The target was the Cupin 2 conserved barrel domain-containing protein from Sordariaceae.

Target sequence: MNLNLCTPGNAPSGYAHSASWFQQRVGQVIPIGTNGSTLQVLNLQNTATATPLANDCQDLSVIVFEGTVEVILQDVPVFTLSRGGHWAVGVGKECKVRNPHKRSKAILYVVGTLVRGTAE

Starting minibinder sequence: SADRRLLRSVVEALRIIFAIEGMPESEFQAAFQEADNRAGHLSPREQLRVLFRVFFRYLDRHRRRRRQ

Backbone model:
């Protein structure tokens, strides 16, 4: 399987001011690329309450870009990931994430891919 | 299929992330080519793992060069 570098990589017109624009829209789910793909930037503070990650229409790939998070399944912390760590949340599934560190932020990128033909 | 669509979405996101971090397009293309050389023949799940490993190495190198 090849990673196709010739796929149009130009930002859609809505991403023309991407760096500053994305930083101003932390927490928002932003359409990117083709086929209903989305990108969401999360800046997680240290809180007692975990943040749910779920989507009824998308498979999610979650990437720890900075800091550390606990990943929680069914109210049980199952692993801790740092920068470069990643995991998936299938459509209709849920995980929760929490930043366990009071002195640092955690930055996650959540990449959503529209699931078509799941019933296939 | 579904795994390949997710992989494409992640590649698109990584290009944007590189742009956010101030990486030139040539750095993105170099990282992508390295990942493809290592994992282009493997499953999409392995390709994702290699993609993130390579891209974070490039990002870490870039961050080190920017710090003064």
């Amino acid at each position: 399987m090849n990673l196709n570098l010739c796929t149009p990589g130009n930002a859609p017109s809505g991403y023309a001011h991407s760096a500053s624009w994305f930083q101003q829209r932390v927490g928002q789910v932003i359409p990117i690329g083709t086929n209903g793909s989305t990108l969401q930037v999360l800046n997680l503070q240290n809180t007692a309450t975990a943040t749910p990650l779920a989507n009824d229409c998308q498979d999610l790939s979650v990437i720890v870009f900075e800091g550390t998070v606990e990943v929680i399944l069914q109210d049980v912390p199952v692993f801790t990931l740092s920068r470069g760590g990643h995991w998936a949340v299938g459509v209709g599934k849920e995980c929760k994430v929490r930043n366990p560190h009071k002195r640092s932020k955690a930055i996650l990128y959540v990449v959503g891919t529209l699931v078509r033909g799941t019933a296939e | 299929s579904a795994d390949r669509r997710l992989l494409r979405s992640v590649v698109e996101a990584l290009r944007i992330i590189f742009a956010i971090e101030g990486m030139p397009e040539s750095e993105f293309q170099a990282a992508f080519q390295e990942a493809d050389n290592r994992a282009g023949h493997l499953s999409p799940r392995e390709q994702l793992r290699v993609l993130f490993r390579v891209f974070f190495r490039y990002l870490d190198r870039h961050r080190r060069r920017r710090r003064q």

All structures here were computed, and every effect on binding is a prediction rather than a measurement.

The first mutant changed binder Ile17 to Asp, and with the starting design as the baseline, it sharply lowered predicted affinity. The isoleucine, in helix 1, had rested against the rings of target Phe65 and Tyr109, whereas the aspartate version could not be placed reliably on the target. A carboxylate is costly to strip of water, and those aromatic faces probably offered little in return.

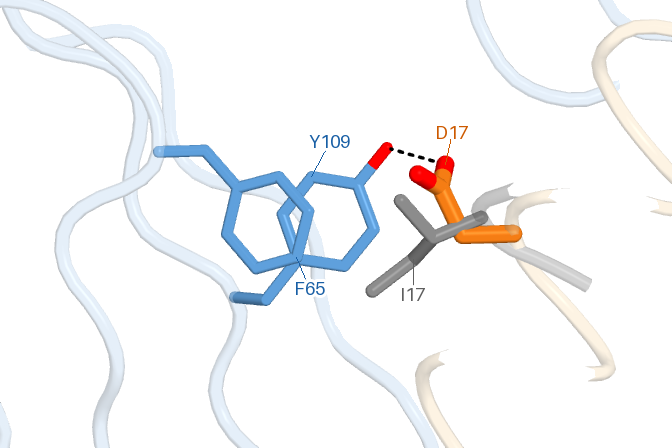
Binder Ile17 to Asp, with the old side chain in gray, the new one in orange, and target Phe65 and Tyr109 in blue. Here and below, any dashes link polar atoms that lie close in one sampled model; the text goes by what most predictions agree on, which may be fewer bonds.

Changing binder Phe52 to Leu, in helix 3, gave a large gain in predicted affinity. Leucine met the same target residues as the ring had, Ile63 and His86, while binder Glu12 picked up a hydrogen bond to target Ser37. The smaller side chain may have let the helices settle better against the target's strands, though the unchanged partners leave that uncertain. This mutant became the running best, and Leu52 was carried forward.

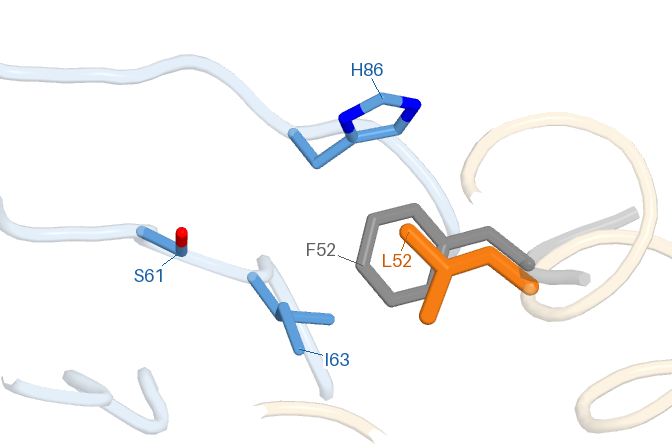
Binder Phe52 to Leu, with target Ser61, Ile63 and His86.

With binder Phe56 changed to Tyr, modelled binding appeared greatly diminished. This helix 3 ring lay among target Ile63, Phe65, Arg83 and Gly84. Tyrosine kept those neighbours and added a hydrogen bond to the backbone of target Val64, and binder Leu7 gained contact with target Leu3. The contacts alone did not explain the loss, but burying a hydroxyl may have cost more than the new bond repaid. Phe56 stayed.

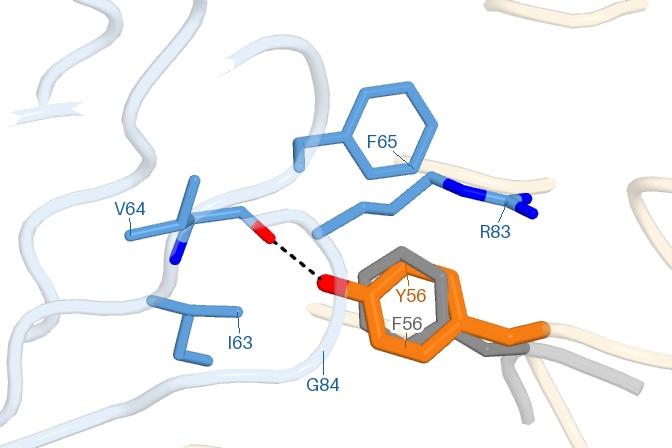
Binder Phe56 to Tyr, among target Ile63, Val64, Phe65, Arg83 and Gly84.

Relative to the running best, binder Arg4 to Tyr left predicted affinity about at baseline. The arginine, near the start of helix 1, had only grazed target Leu3 and Asn4, and the tyrosine found no lasting partner. Binder Phe32 also lost its contact with target Pro8. Position 4 seemed too peripheral for an aromatic ring to bury useful surface, and the change was not kept.

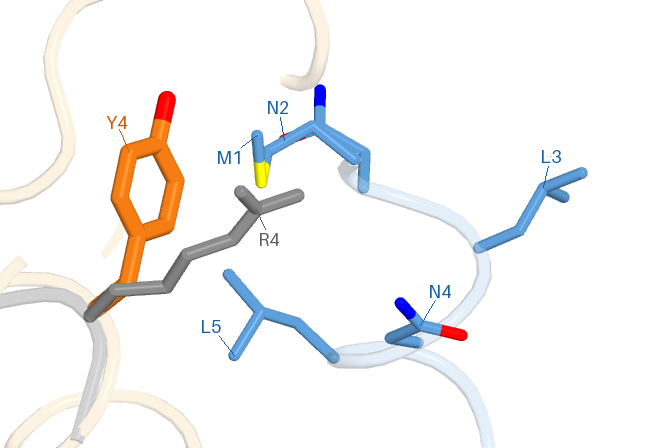
Binder Arg4 to Tyr, near target Met1 through Leu5.

The mutant carrying binder Ser9 to Asn showed a large loss of predicted affinity. From helix 1, the serine had made hydrogen bonds to target Ser37 and Thr113; with asparagine, no dependable binding arrangement emerged. An amide can also donate and accept hydrogen bonds, but it is bulkier and reaches farther, so the site probably depended on the short reach of the hydroxyl.

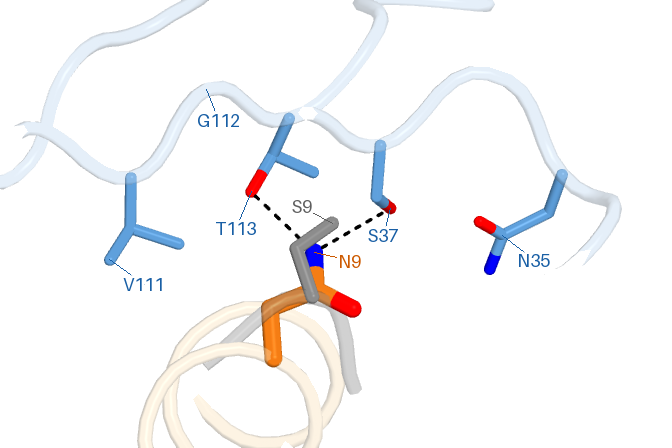
Binder Ser9 to Asn, with target Asn35, Ser37, Val111, Gly112 and Thr113.

When binder Ala13 was changed to Ser, binding appeared much weaker in the prediction. The alanine methyl, a turn farther along helix 1, had sat against target Val111, and the serine left the binder's placement uncertain. Serine adds only an oxygen, which suggested a close, nonpolar contact with little room for a hydroxyl and no partner to satisfy one.

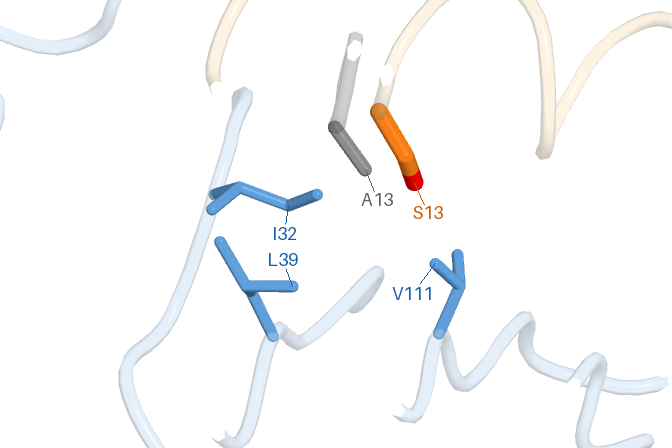
Binder Ala13 to Ser, beside target Ile32, Leu39 and Val111.

Against the running best, binder Phe32 to Arg lowered computed affinity steeply. In helix 2, the phenylalanine had lain along target Leu5, Cys6, Thr7 and Pro8. Arginine made no persistent contact, the binder shifted, and both the hydrogen bond from binder Arg15 to the backbone of target Gly9 and the contact of binder Phe28 with target Pro8 disappeared. The target's N-terminal stretch seemed to prefer a broad hydrophobic face to a flexible, charged chain.

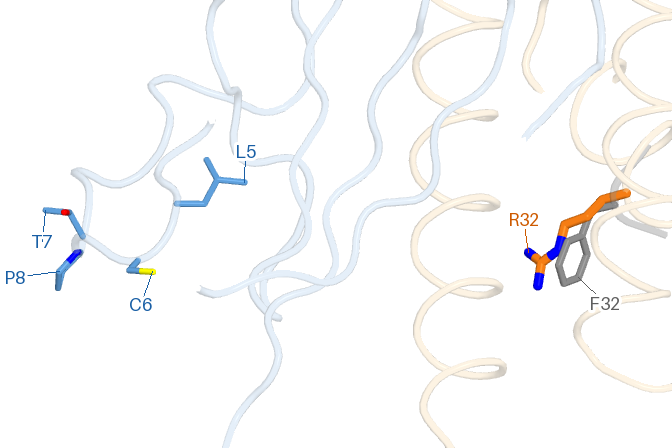
Binder Phe32 to Arg, alongside target Leu5, Cys6, Thr7 and Pro8.

Binder Phe56 to Lys brought a large predicted loss of affinity. Where the ring had nestled among target Ile63, Phe65, Arg83 and Gly84, lysine gave no well-defined complex. It would have removed aromatic surface and put a positive charge near target Arg83. Taken with the tyrosine result, this suggested that the site tolerated polar groups poorly, whether charged or neutral.

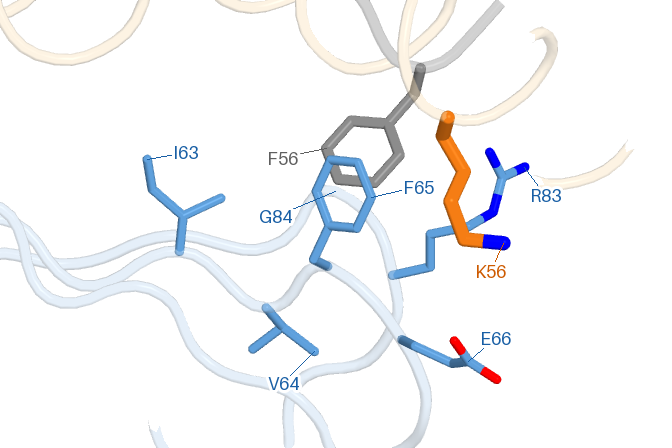
Binder Phe56 to Lys, with target Ile63 through Glu66, Arg83 and Gly84.

With binder Leu42 changed to Glu, modelled binding appeared essentially unaffected. The position lay in a loop, and neither side chain engaged the target consistently. Elsewhere, binder Leu48 gained contact with target His86 while binder Leu59 lost contact with target Phe65. The new charge presumably remained in water, where it mattered little, and the running best kept its leucine.

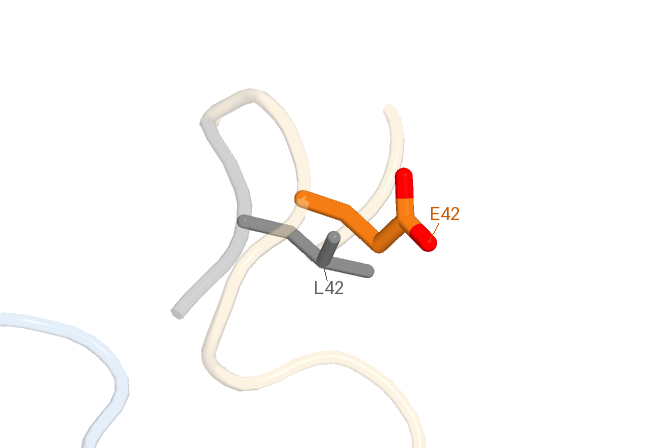
Binder Leu42 to Glu, with no target residue near enough to be drawn.

Compared with the running best, binder Ala13 to Val greatly reduced predicted affinity. Alanine had fitted against target Val111, but the valine mutant could not be positioned with any certainty. Valine is nonpolar, so the likely trouble was its branched bulk, perhaps along with its lower helix propensity. Both changes at this position pointed to a need for something very small as well as hydrophobic.

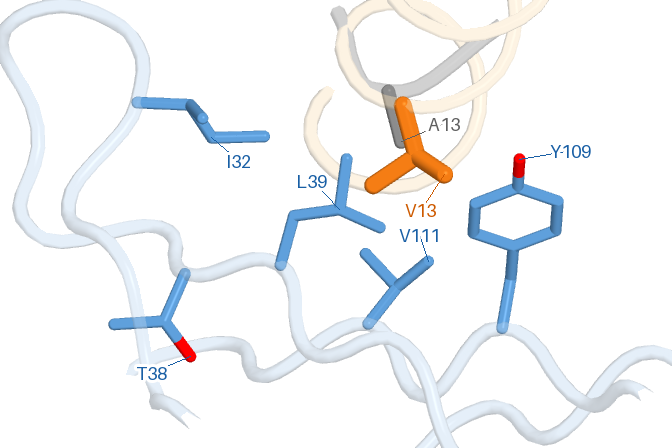
Binder Ala13 to Val, laid onto the earlier design's pose, with target Ile32, Thr38, Leu39, Tyr109 and Val111.

Changing binder Leu7 to Phe, in helix 1, produced a loss of predicted affinity. Leucine had touched target Leu5, whereas the ring held no stable contact. The binder moved, its Arg15 lost the bond to the backbone of target Gly9, and its Phe28 and Phe32 parted from target Pro8. Hydrophobicity alone was apparently insufficient here, and the rigid ring may have been a poorer shape for the space.

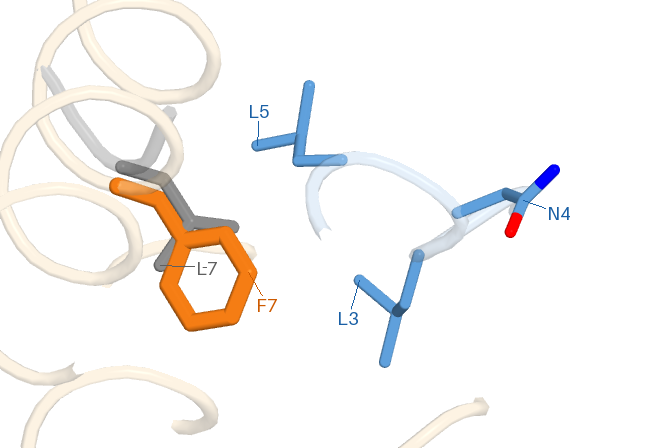
Binder Leu7 to Phe, near target Leu3, Asn4 and Leu5.

In the presence of the binder change Val10 to Ala, predicted binding appeared much diminished. This helix 1 valine had reached target Val111, while alanine only brushed target Ser61. Binder Ser9 lost its hydrogen bond to target Ser37, and binder Leu59 came away from target Phe65, although binder Ile16 gained contact with target Tyr15. Trimming the side chain probably left a hollow and loosened the polar contact next door.

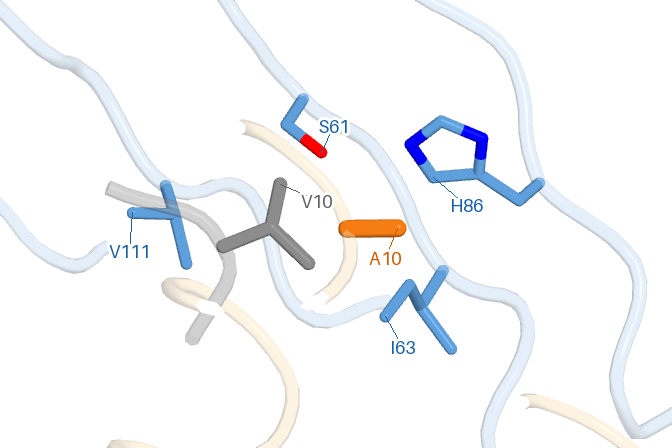
Binder Val10 to Ala, with target Ser61, Ile63, His86 and Val111.

With the running best as the baseline, binder Asp60 to Val cut predicted affinity heavily. The aspartate, in helix 3, had formed a salt bridge with target Arg83; valine still touched that arginine but could not pair with its charge. Binder Asp36 gained contact with target Met1, while binder Arg15 and Phe32 lost their links to target Gly9 and Pro8, respectively. The missing salt bridge was the simplest explanation.

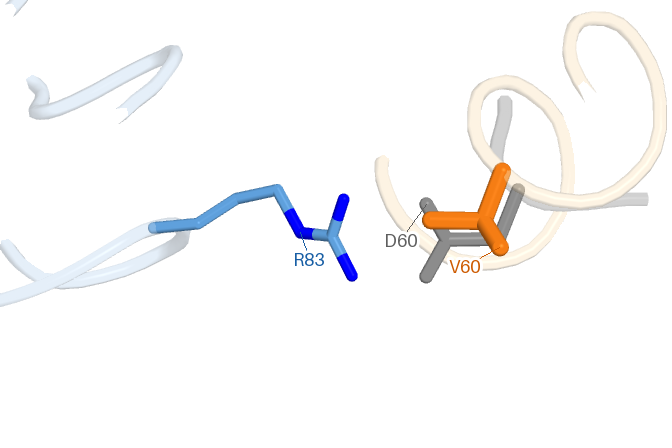
Binder Asp60 to Val, facing target Arg83.

The binder Glu21 to Phe mutant gave a large drop in computed affinity. Late in helix 1, the glutamate had leaned on target Phe65, yet the new ring only skimmed target Phe65 and Tyr109. The binder shifted, bringing its Leu7, Ile20 and Phe32 against target Leu3, Ser18 and Met1, respectively, while its Arg15, Ile16 and Phe28 lost target Gly9, Leu39 and Pro8. Aromatic neighbours did not guarantee stacking, and the ring may instead have disturbed the seating of the helix.

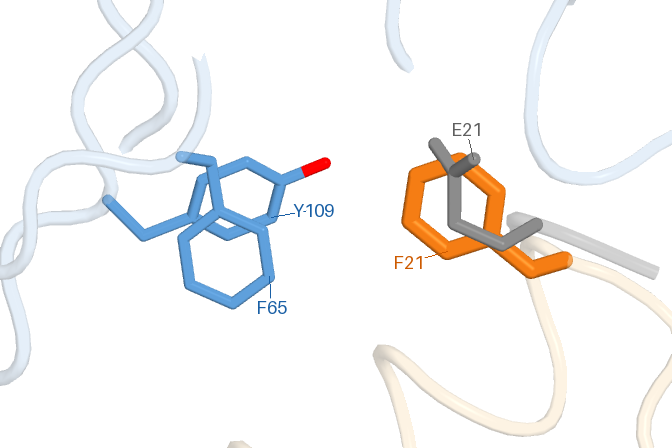
Binder Glu21 to Phe, beside target Phe65 and Tyr109.

With binder Ile16 changed to Arg, binding appeared far weaker in the model. The isoleucine had projected from helix 1 into a hydrophobic patch of target Phe22, Ile32 and Leu39. Arginine kept the first two and made hydrogen bonds to target His17 and the backbone of target Tyr15, but it lost Leu39. Binder Glu12, Arg15 and Phe28 also let go of target Ser37, Gly9 and Pro8, respectively. The new bonds probably could not offset poorer packing and a charge beside nonpolar surface.

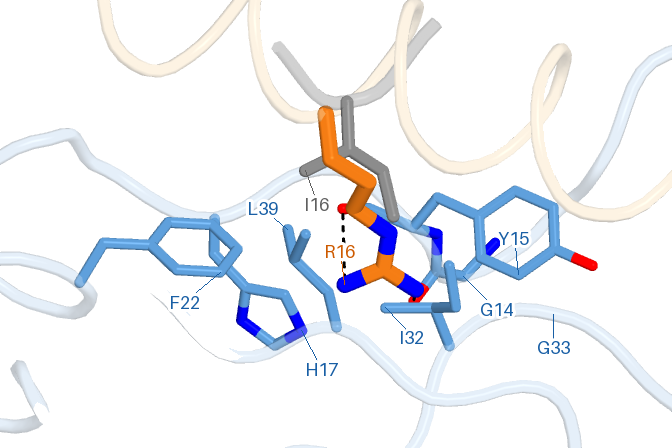
Binder Ile16 to Arg, with target residues including Tyr15, His17, Phe22, Ile32 and Leu39.

Set against the running best, binder Gln47 to Asn lowered predicted affinity. The glutamine, in helix 3, had made only glancing contact with target Leu5, and the shorter amide kept no regular partner. The binder shifted, again losing the contacts of its Arg15 with target Gly9 and of its Phe28 and Phe32 with target Pro8. So faint an original contact did not readily explain the result.

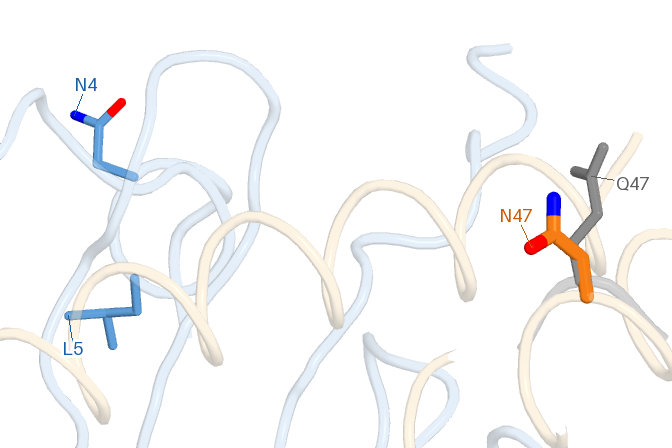
Binder Gln47 to Asn, near target Asn4 and Leu5.

Binder Leu6 to Arg yielded a gain in predicted affinity. Early in helix 1, leucine had rested against target Ser61; arginine instead lay along target Asp59 and Thr113 and formed a salt bridge with the aspartate. A long, positive side chain probably suited this polar patch better. Binder Phe32 gained contact with target Met1, while binder Arg15 lost its bond to target Gly9 and binder Phe28 and Phe32 left target Pro8. Those losses had also accompanied several poorer mutants, so they were unlikely to explain those outcomes alone. Arg6 was kept.

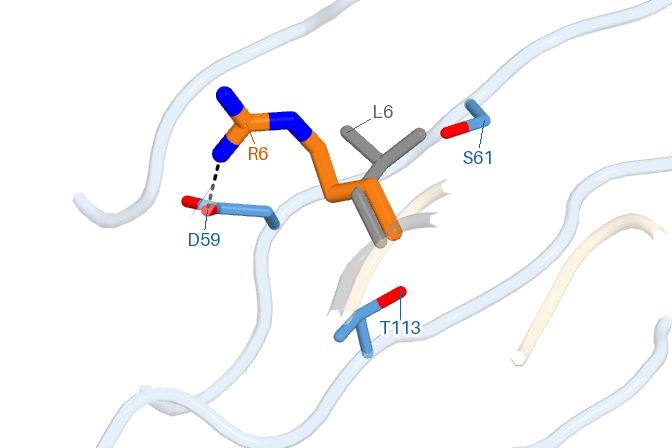
Binder Leu6 to Arg, with target Asp59, Ser61 and Thr113.

The best design overall combined Phe52 to Leu with Leu6 to Arg. Its predicted binding was far better than that of the starting design, and its interface was modelled with confidence.

Final sequence: SADRRRLRSVVEALRIIFAIEGMPESEFQAAFQEADNRAGHLSPREQLRVLLRVFFRYLDRHRRRRRQ

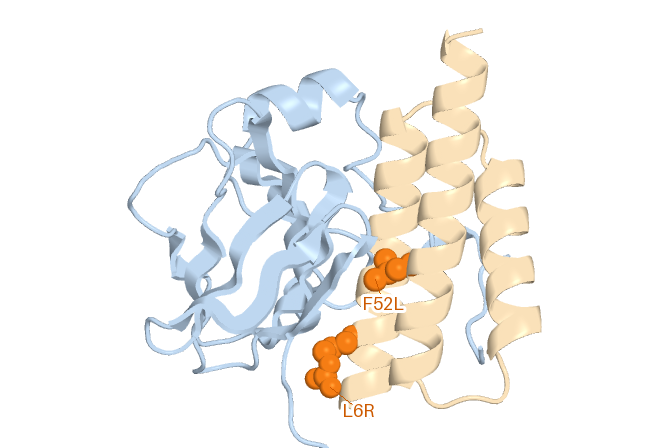
The whole final complex, with the target in pale blue, the binder in pale orange, and the changed binder side chains, Arg6 and Leu52, as orange spheres.

For this target, the predictions favored a closely fitted hydrophobic face on binder helix 1: Val10 and a small Ala13 against target Val111, Ile16 against target Phe22, Ile32 and Leu39, and Ile17 against target Phe65 and Tyr109. On binder helix 3, they preferred leucine to phenylalanine at position 52, next to target Ile63 and His86, and an unsubstituted phenyl ring at position 56. The target's N-terminal stretch was best served by keeping binder Leu7, Phe32 and Gln47.

Around that core, the predictions favored polar side chains matched to particular partners: the short hydroxyl of binder Ser9 for target Ser37 and Thr113, a positive binder Arg6 for target Asp59, and a negative binder Asp60 for target Arg83. They disfavored polar or charged groups at binder positions 13, 16, 17, 32 and 56, even where new hydrogen bonds formed, along with extra bulk at 9 or 13, a smaller side chain at 10, and phenylalanine at 7 or 21.